Interviewer: What surface of the target does the binder cover?

Designer: It lies along the helices of FlgN from Christensenella hongkongensis, covering hydrophobic patches edged by charged side chains. All structures and binding effects here are computed, and none has been tested experimentally.

Interviewer: The target sequence is MVERLVGALDQLSALYEKMLELSTRKNECIVKSDVQAVGDIVKEEWLLLSEIGKAEEERARVVCEIDAGVVAGTENITVQNVIDAAQGEEKKRLSAVVDRLKALIDMQKKLNAESRALIELQLQYVDFMINTFLKEPQVSNIYGNSGIVEETETEHKGIIDNQV

The starting binder, with two helices, is NKEEEEEEEEEEENEEIEEILDFADEFYEKRKKKRKKLIKKIKKSKDDDEGEIELLLAYLVPPYIHLFFAYIKVLFLNRRQDRLSDWLQ

The two are predicted to dock like this:
Amino acid sequence: MVERLVGALDQLSALYEKMLELSTRKNECIVKSDVQAVGDIVKEEWLLLSEIGKAEEERARVVCEIDAGVVAGTENITVQNVIDAAQGEEKKRLSAVVDRLKALIDMQKKLNAESRALIELQLQYVDFMINTFLKEPQVSNIYGNSGIVEETETEHKGIIDNQV
Amino acid sequence: NKEEEEEEEEEEENEEIEEILDFADEFYEKRKKKRKKLIKKIKKSKDDDEGEIELLLAYLVPPYIHLFFAYIKVLFLNRRQDRLSDWLQ
């Protein structure tokens, strides 16, 4: 059980390392206005996000199996509960991969905040350019009535509401 | 129990991501075809300001869409990281 958990966390760590690299390159391409590269990297990020999701399902499954055998006094078993119950080399490996994954997540969170700010600024710039080059007050039709923007915004709003 | 609820929530989220990936693939391919058709039309009529405006829109709309999908990816990734970070404490 603990070896399977270490393996799942190692996989998550490797995937987050790849995501850090992709996200860094994406931000560089956004700054350079390299539209094609941004599009390609965004697709790669979505595929990697799907892989992270599958690895997270495996982690959750393994934890659920461990919890069925151990009661820690709460309904949710924590990683510390598993570490405290582990012994010897497995405990060392588990502690090490947890520390690494914590560091990777912390770095990705900081990068996400930077990416978000950069994306919001670039969206404002694109809005400005579109509004400047359209002489009529029908710019909202591009954002609201165009098939590209309306389809994206509808799905985007649903996703955002689920997060809030 | 809470572990079963967390697992079900993650499975639903993964299904949403696969649907978004499928939508994004179809959307980008449609936009590539539309962009190619528009560029050909503008090249044929290259004499007026409306042609220039249509070309400008063809080059500005794809960056907006790419940035929008990049924004949504950040939201999904943040949610996954928050759940994992909570468990790692």
């Amino acid at each position: 059980m603990v070896e399977r958990l270490v393996g799942a966390l190692d996989q998550l760590s490797a995937l987050y390392e790849k995501m850090l690299e992709l996200s860094t390159r994406k931000n560089e391409c956004i700054v350079k206005s390299d539209v094609q590269a941004v599009g390609d990297i965004v697709k790669e990020e979505w595929l990697l996000l799907s892989e992270i999701g599958k690895a997270e399902e495996e982690r959750a499954r393994v934890v659920c199996e461990i919890d069925a055998g151990v009661v820690a006094g709460t309904e949710n078993i924590t990683v510390q509960n598993v570490i405290d119950a582990a012994q010897g080399e497995e405990k060392k490996r588990l502690s090490a991969v947890v520390d690494r994954l914590k560091a990777l997540i912390d770095m990705q969170k900081k990068l996400n905040a930077e990416s978000r700010a950069l994306i919001e600024l670039q969206l404002q710039y694109v809005d400005f350019m579109i509004n400047t080059f359209l002489k009529e007050p029908q710019v909202s039709n591009i954002y609201g009535n165009s098939g590209i923007v309306e389809e994206t915004e509808t799905e985007h709003k649903g996703i955002i509401d689920n997060q809030v | 129990n809470k572990e079963e609820e967390e697992e079900e929530e993650e499975e639903e989220e993964n299904e949403e991501i696969e649907e978004i990936l499928d939508f994004a693939d179809e959307f980008y391919e449609k936009r590539k075809k539309k962009r190619k058709k528009l560029i050909k039309k503008i090249k044929k009529s290259k004499d007026d300001d409306e042609g220039e405006i249509e070309l400008l829109l063809a080059y500005l709309v794809p960056p907006y869409i790419h940035l929008f999908f990049a924004y949504i990816k950040v939201l999904f990734l943040n949610r996954r990281q928050d759940r994992l970070s909570d468990w790692l404490q």

Each variant is compared with the parent, the best design so far. What does L38I/L57I do?

Designer: Binder L38 has no steady target contact, while L57 rests on target L134. Computed binding goes up, making this the parent. Neither isoleucine holds a steady contact in this model, so the contacts don't explain the gain.

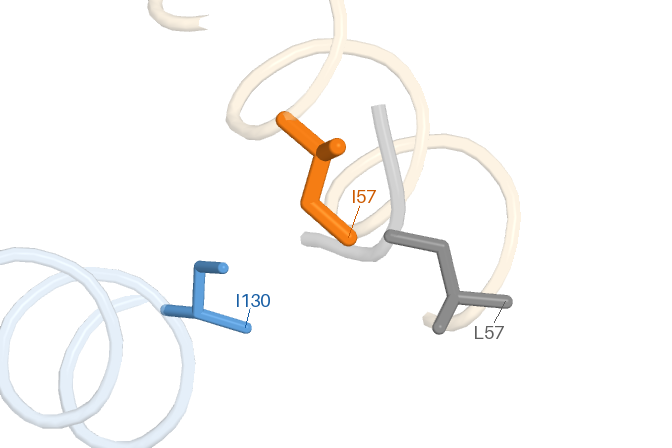
L57I near target I130, with the old binder laid onto the new pose, the old side chain gray, the new one orange and target residues blue. In every panel, a dashed line is a polar contact in that particular model; the text counts only contacts that most of the models share.

Interviewer: What about E9W/I17P?

Designer: In the binder's first helix, E9 makes no lasting contact and I17 leans on target W46. The pair comes out behind in the prediction and is dropped. The variant cannot be placed confidently on the target. Proline may disrupt the helix, though the tryptophan could also contribute.

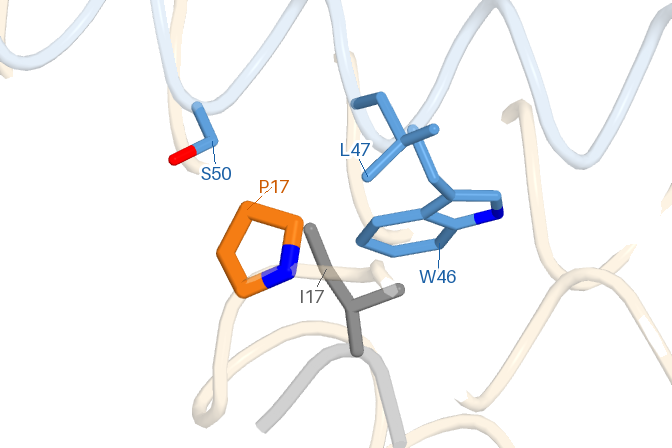
I17P with target W46, L47 and S50, the variant laid onto the earlier design's pose.

Interviewer: And I53K/K73L, in the second helix?

Designer: Binder I53 touches target L134. K73 lies against target W46 and forms a salt bridge with E45, but sits near the positive K26. Predicted binding is improved, and both edits stay. K53 only grazes the target, while L73 meets its E45, W46 and L49. Removing a repulsion and adding hydrophobic contact may outweigh the lost salt bridge, although neither edit is tested alone.

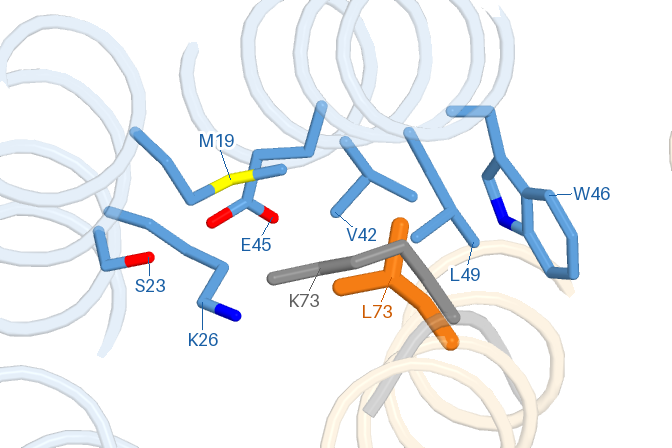
K73L among target residues including K26, E45, W46 and L49.

Interviewer: How does Q81M/W87F fare?

Designer: Binder Q81 contacts target Y16, Q108 and K109 and hydrogen-bonds to N112. W87 sits among target L5, L9, R59, V63 and V79. This is a predicted gain and becomes the parent. M81 loses the hydrogen bond but reaches target I105. F87 gives up target L9 and a bond to the I77 backbone, keeping its backbone bond with V79. Together, the less polar side chains may suit these largely hydrophobic sites.

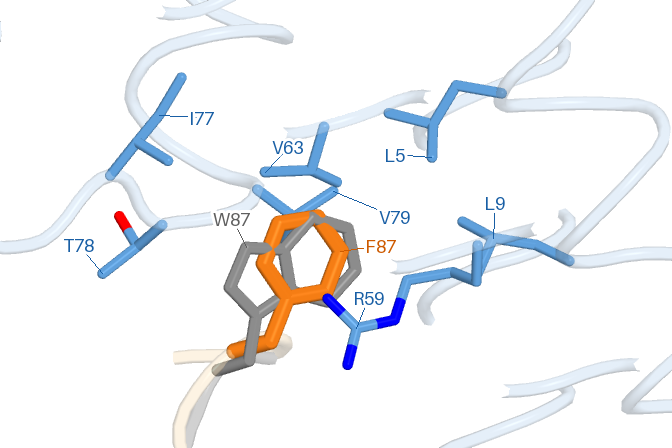
W87F with target residues including L5, L9, R59, V63 and V79.

Interviewer: What happens with L73I alone?

Designer: In the parent, binder L73 lies against target E45 and W46. Predicted binding is essentially unchanged, so leucine stays. Isoleucine keeps both contacts and adds target V42, while binder A70 loses it. Either hydrophobic shape seems to serve.

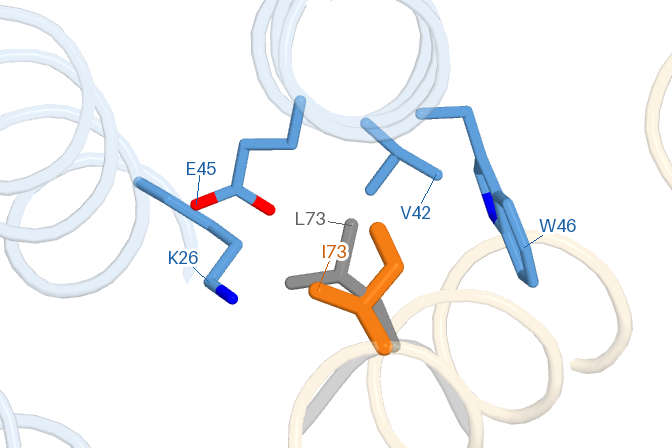
L73I beside target K26, V42, E45 and W46.

Interviewer: And K2S/V74S?

Designer: Binder K2 touches target N76, and V74 touches target N112. Computed binding holds about level, and the parent stands. The serines hydrogen-bond to target N76 and R116, respectively. Such bonds compete with water, which may leave little net benefit.

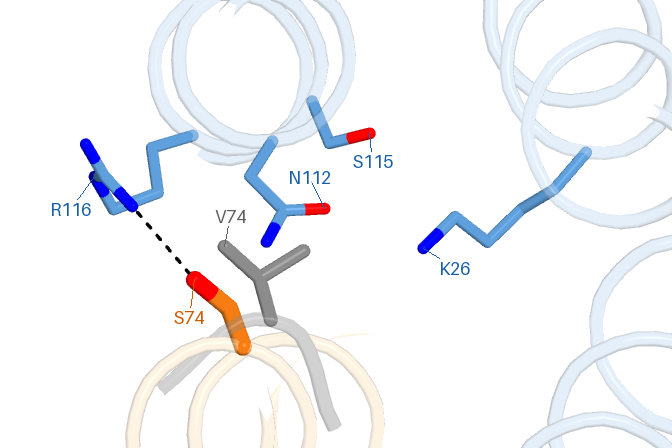
V74S near target K26, N112, S115 and R116.

Interviewer: What does I57V do?

Designer: In the current parent's model, binder I57 does reach target L134. The prediction shows no clear change, so isoleucine remains. Valine makes the same contact, suggesting that the extra carbon matters little.

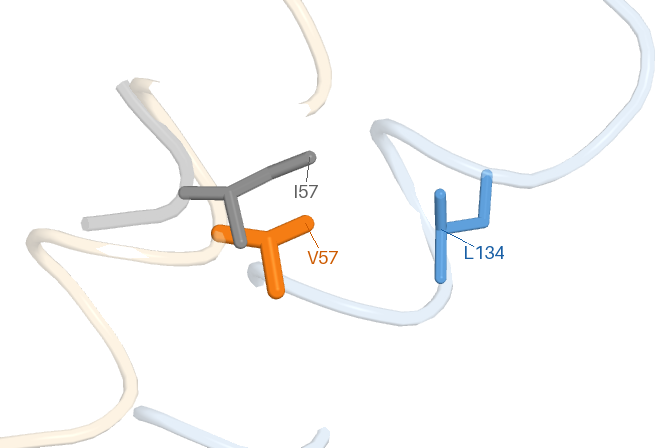
I57V next to target L134.

Interviewer: What about E7L?

Designer: Binder E7, in the first helix, only brushes target A60. Predicted affinity rises, and the edit is kept. Leucine settles against target E57, A60, R61 and C64. It probably covers the small alanine and cysteine along with the carbon stems of their charged neighbors. As a lone edit, it can take the credit.

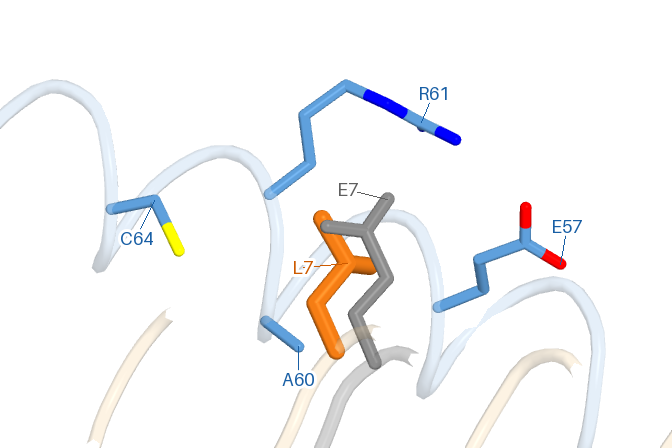
E7L with target E57, A60, R61 and C64.

Interviewer: How about I17M/R80E?

Designer: Binder I17 spans target W46, L49 and S50, and R80 lies against target I52 and G53. The result is a predicted loss, so both are discarded. M17 loses target S50, and E80 makes only glancing contacts, one with the negative target E56. Poorer packing or charge repulsion could be responsible.

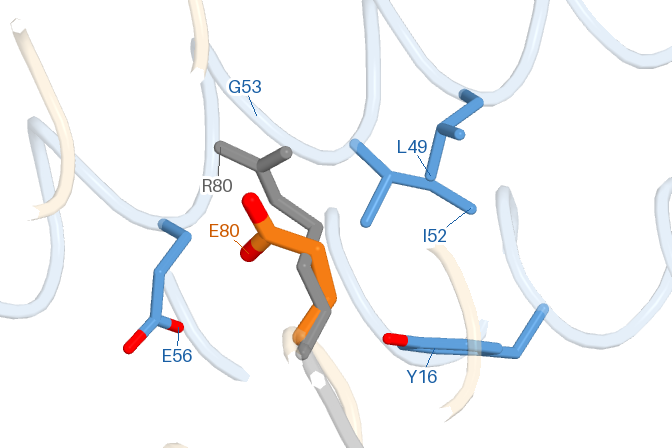
R80E near target Y16, L49, I52, G53 and E56.

Interviewer: What comes of L21I/P63Y/Y64K?

Designer: Binder L21 touches target W46, P63 touches V35, and Y64 covers L123 and V126. The trio comes out ahead in the prediction and is carried forward. I21 adds target L47. Y63 spreads over target V35, V38, Q122 and V126, hydrogen-bonding to Q122, and K64 forms a salt bridge with target D127. Broader packing, charge pairing and removing a helical proline could all help, but their shares are unknown.

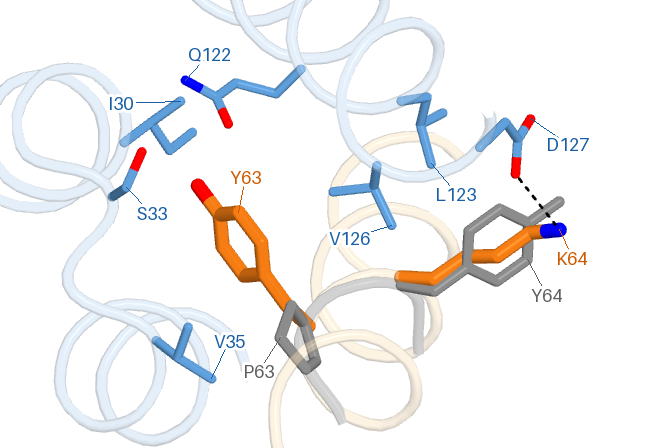
P63Y and Y64K with target residues including V35, Q122, V126 and D127.

Interviewer: And E3D/Y71L/L75D?

Designer: Binder E3 contacts target C64 and bonds to the I77 backbone, near the negative D67. Y71 lies over target R116, I119 and E120, hydrogen-bonding to R116, while L75 has no steady partner. Predicted affinity stays about the same, and the parent is retained. D3 keeps its backbone bond and its acidic neighbor. L71 loses the hydrogen bond and the E120 contact, while D75 forms a salt bridge with target R116, so the effects may cancel.

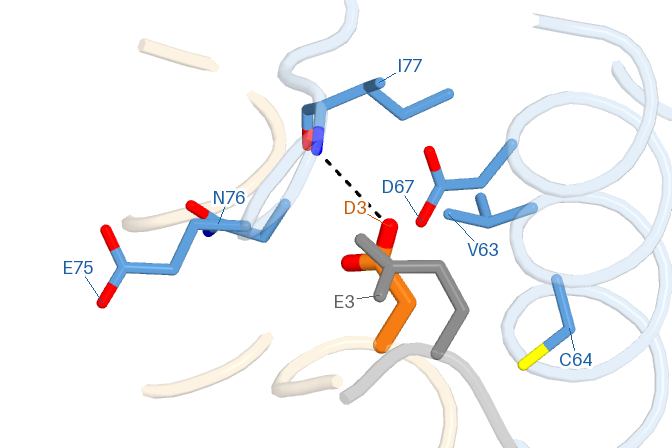
E3D among target residues including V63, C64, D67 and I77.

Interviewer: What does E10I/L60F do?

Designer: Binder E10 presses against target E56, a like charge. L60 contacts target V126, M129 and I130. Computed binding goes up, giving a new parent. I10 lies along target E56 and E57 without a charge. F60 trades target I130 for Y125 and F133, and binder E52 and L56 gain contacts nearby. Relieved repulsion and aromatic packing are both plausible causes.

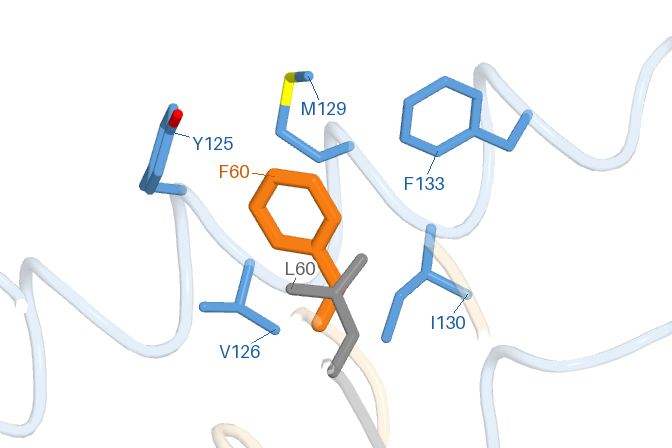
L60F with target Y125, V126, M129, I130 and F133.

Interviewer: What about Y28R/K64E/V74I?

Designer: Binder Y28 lacks a steady contact, K64 pairs with target D127 while touching V126 and I130, and V74 meets target N112. Predicted binding is reduced, and the edits are set aside. R28 hardly reaches the target, and I74 adds target S115 and R116. E64 replaces the salt bridge with a repulsion, the likeliest cause, though it isn't isolated.

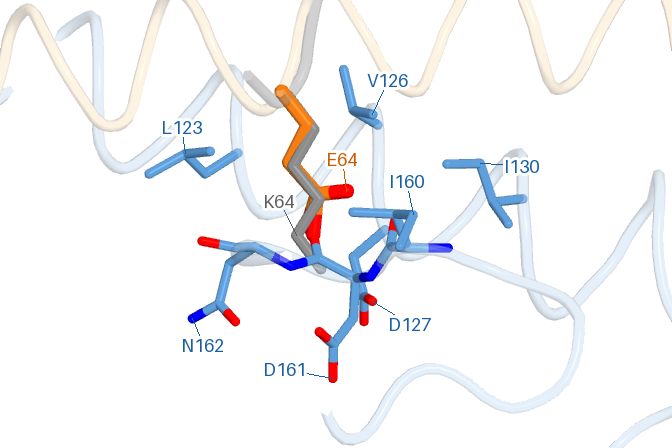
K64E near target residues including V126, D127 and I130.

Interviewer: And L7Y/E11W/R31N?

Designer: Binder L7 covers target E57, A60, R61 and C64, E11 lies against the like-charged E57, and R31 touches target V164. Predicted affinity falls, so the parent stays. Y7 hydrogen-bonds to target R61 but loses C64, W11 only skims E57, and N31 has no steady contact. Tyrosine may fit less well than leucine, but the other edits could share the blame.

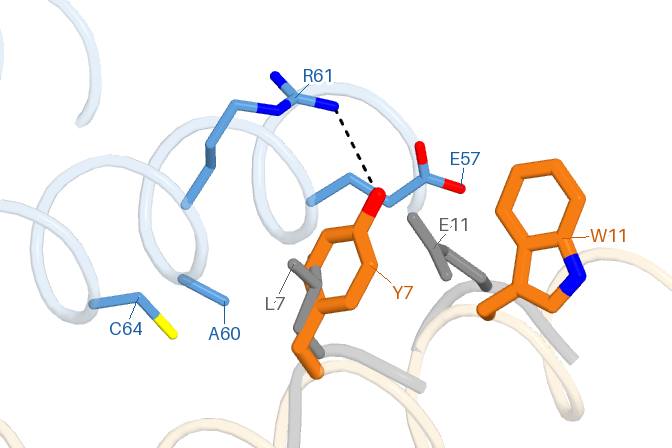
L7Y and E11W beside target E57, A60, R61 and C64.

Interviewer: How does E11K/V74N fare?

Designer: Binder E11 sits against target E57, and V74 against target N112. Computed binding barely moves, and neither edit is adopted. K11 touches E57 without forming a salt bridge, and N74 hydrogen-bonds to the N112 backbone. As with serine, a polar side chain at binder position 74 seems tolerated without an evident advantage.

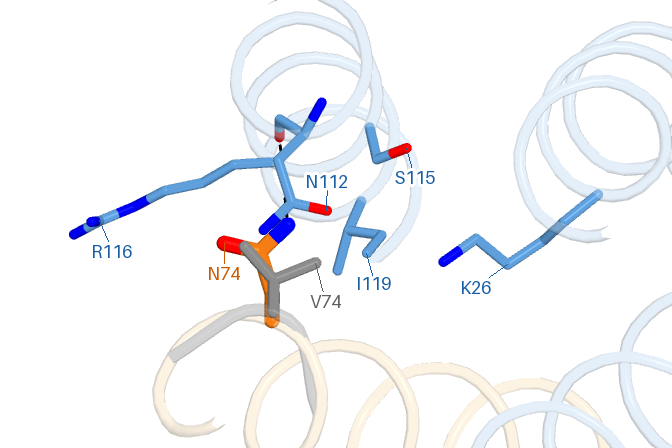
V74N among target K26, N112, S115, R116 and I119.

Interviewer: Which design is best overall?

Designer: The parent formed by E10I/L60F, which also carries L38I/L57I, I53K/K73L, Q81M/W87F, E7L and L21I/P63Y/Y64K. It comes out far ahead of the start in the prediction, with a confidently modeled interface.

Its sequence is NKEEEELEEIEEENEEIEEIIDFADEFYEKRKKKRKKIIKKIKKSKDDDEGEKELLIAYFVPYKIHLFFAYILVLFLNRRMDRLSDFLQ

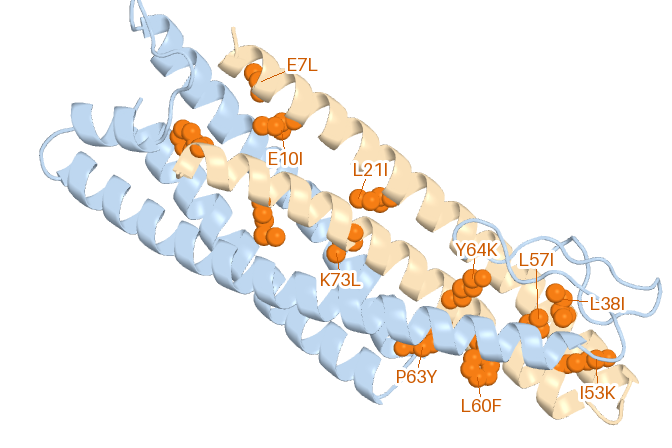
The whole final complex, with the target pale blue, the binder pale orange and side chains that differ from the start as orange spheres.

Interviewer: So what does this target want from a binder?

Designer: The predictions favor hydrophobic contact along both binder helices. Target W46 is surrounded by binder I17, I20, I21, I72 and F76, plus leucine or isoleucine at 73. Binder M81, L84, F87 and L88 cover the region around target L5, Y16, L101 and I105. Aromatic rings at binder 60 and 63 suit the stretch from target Q122 to F133, with lysine at 64 facing target D127. Leucine at binder 7 fits over target A60 and C64, and isoleucine at 10 lies beside target E56. Of these preferences, only the gain from L7 is shown by a single edit.

The predictions argue against acidic side chains facing target E56 or D127, proline at binder 17 and tyrosine at 7, though each comes from combined edits. Extra hydrogen bonds from binder positions 2 and 74 bring no clear predicted gain.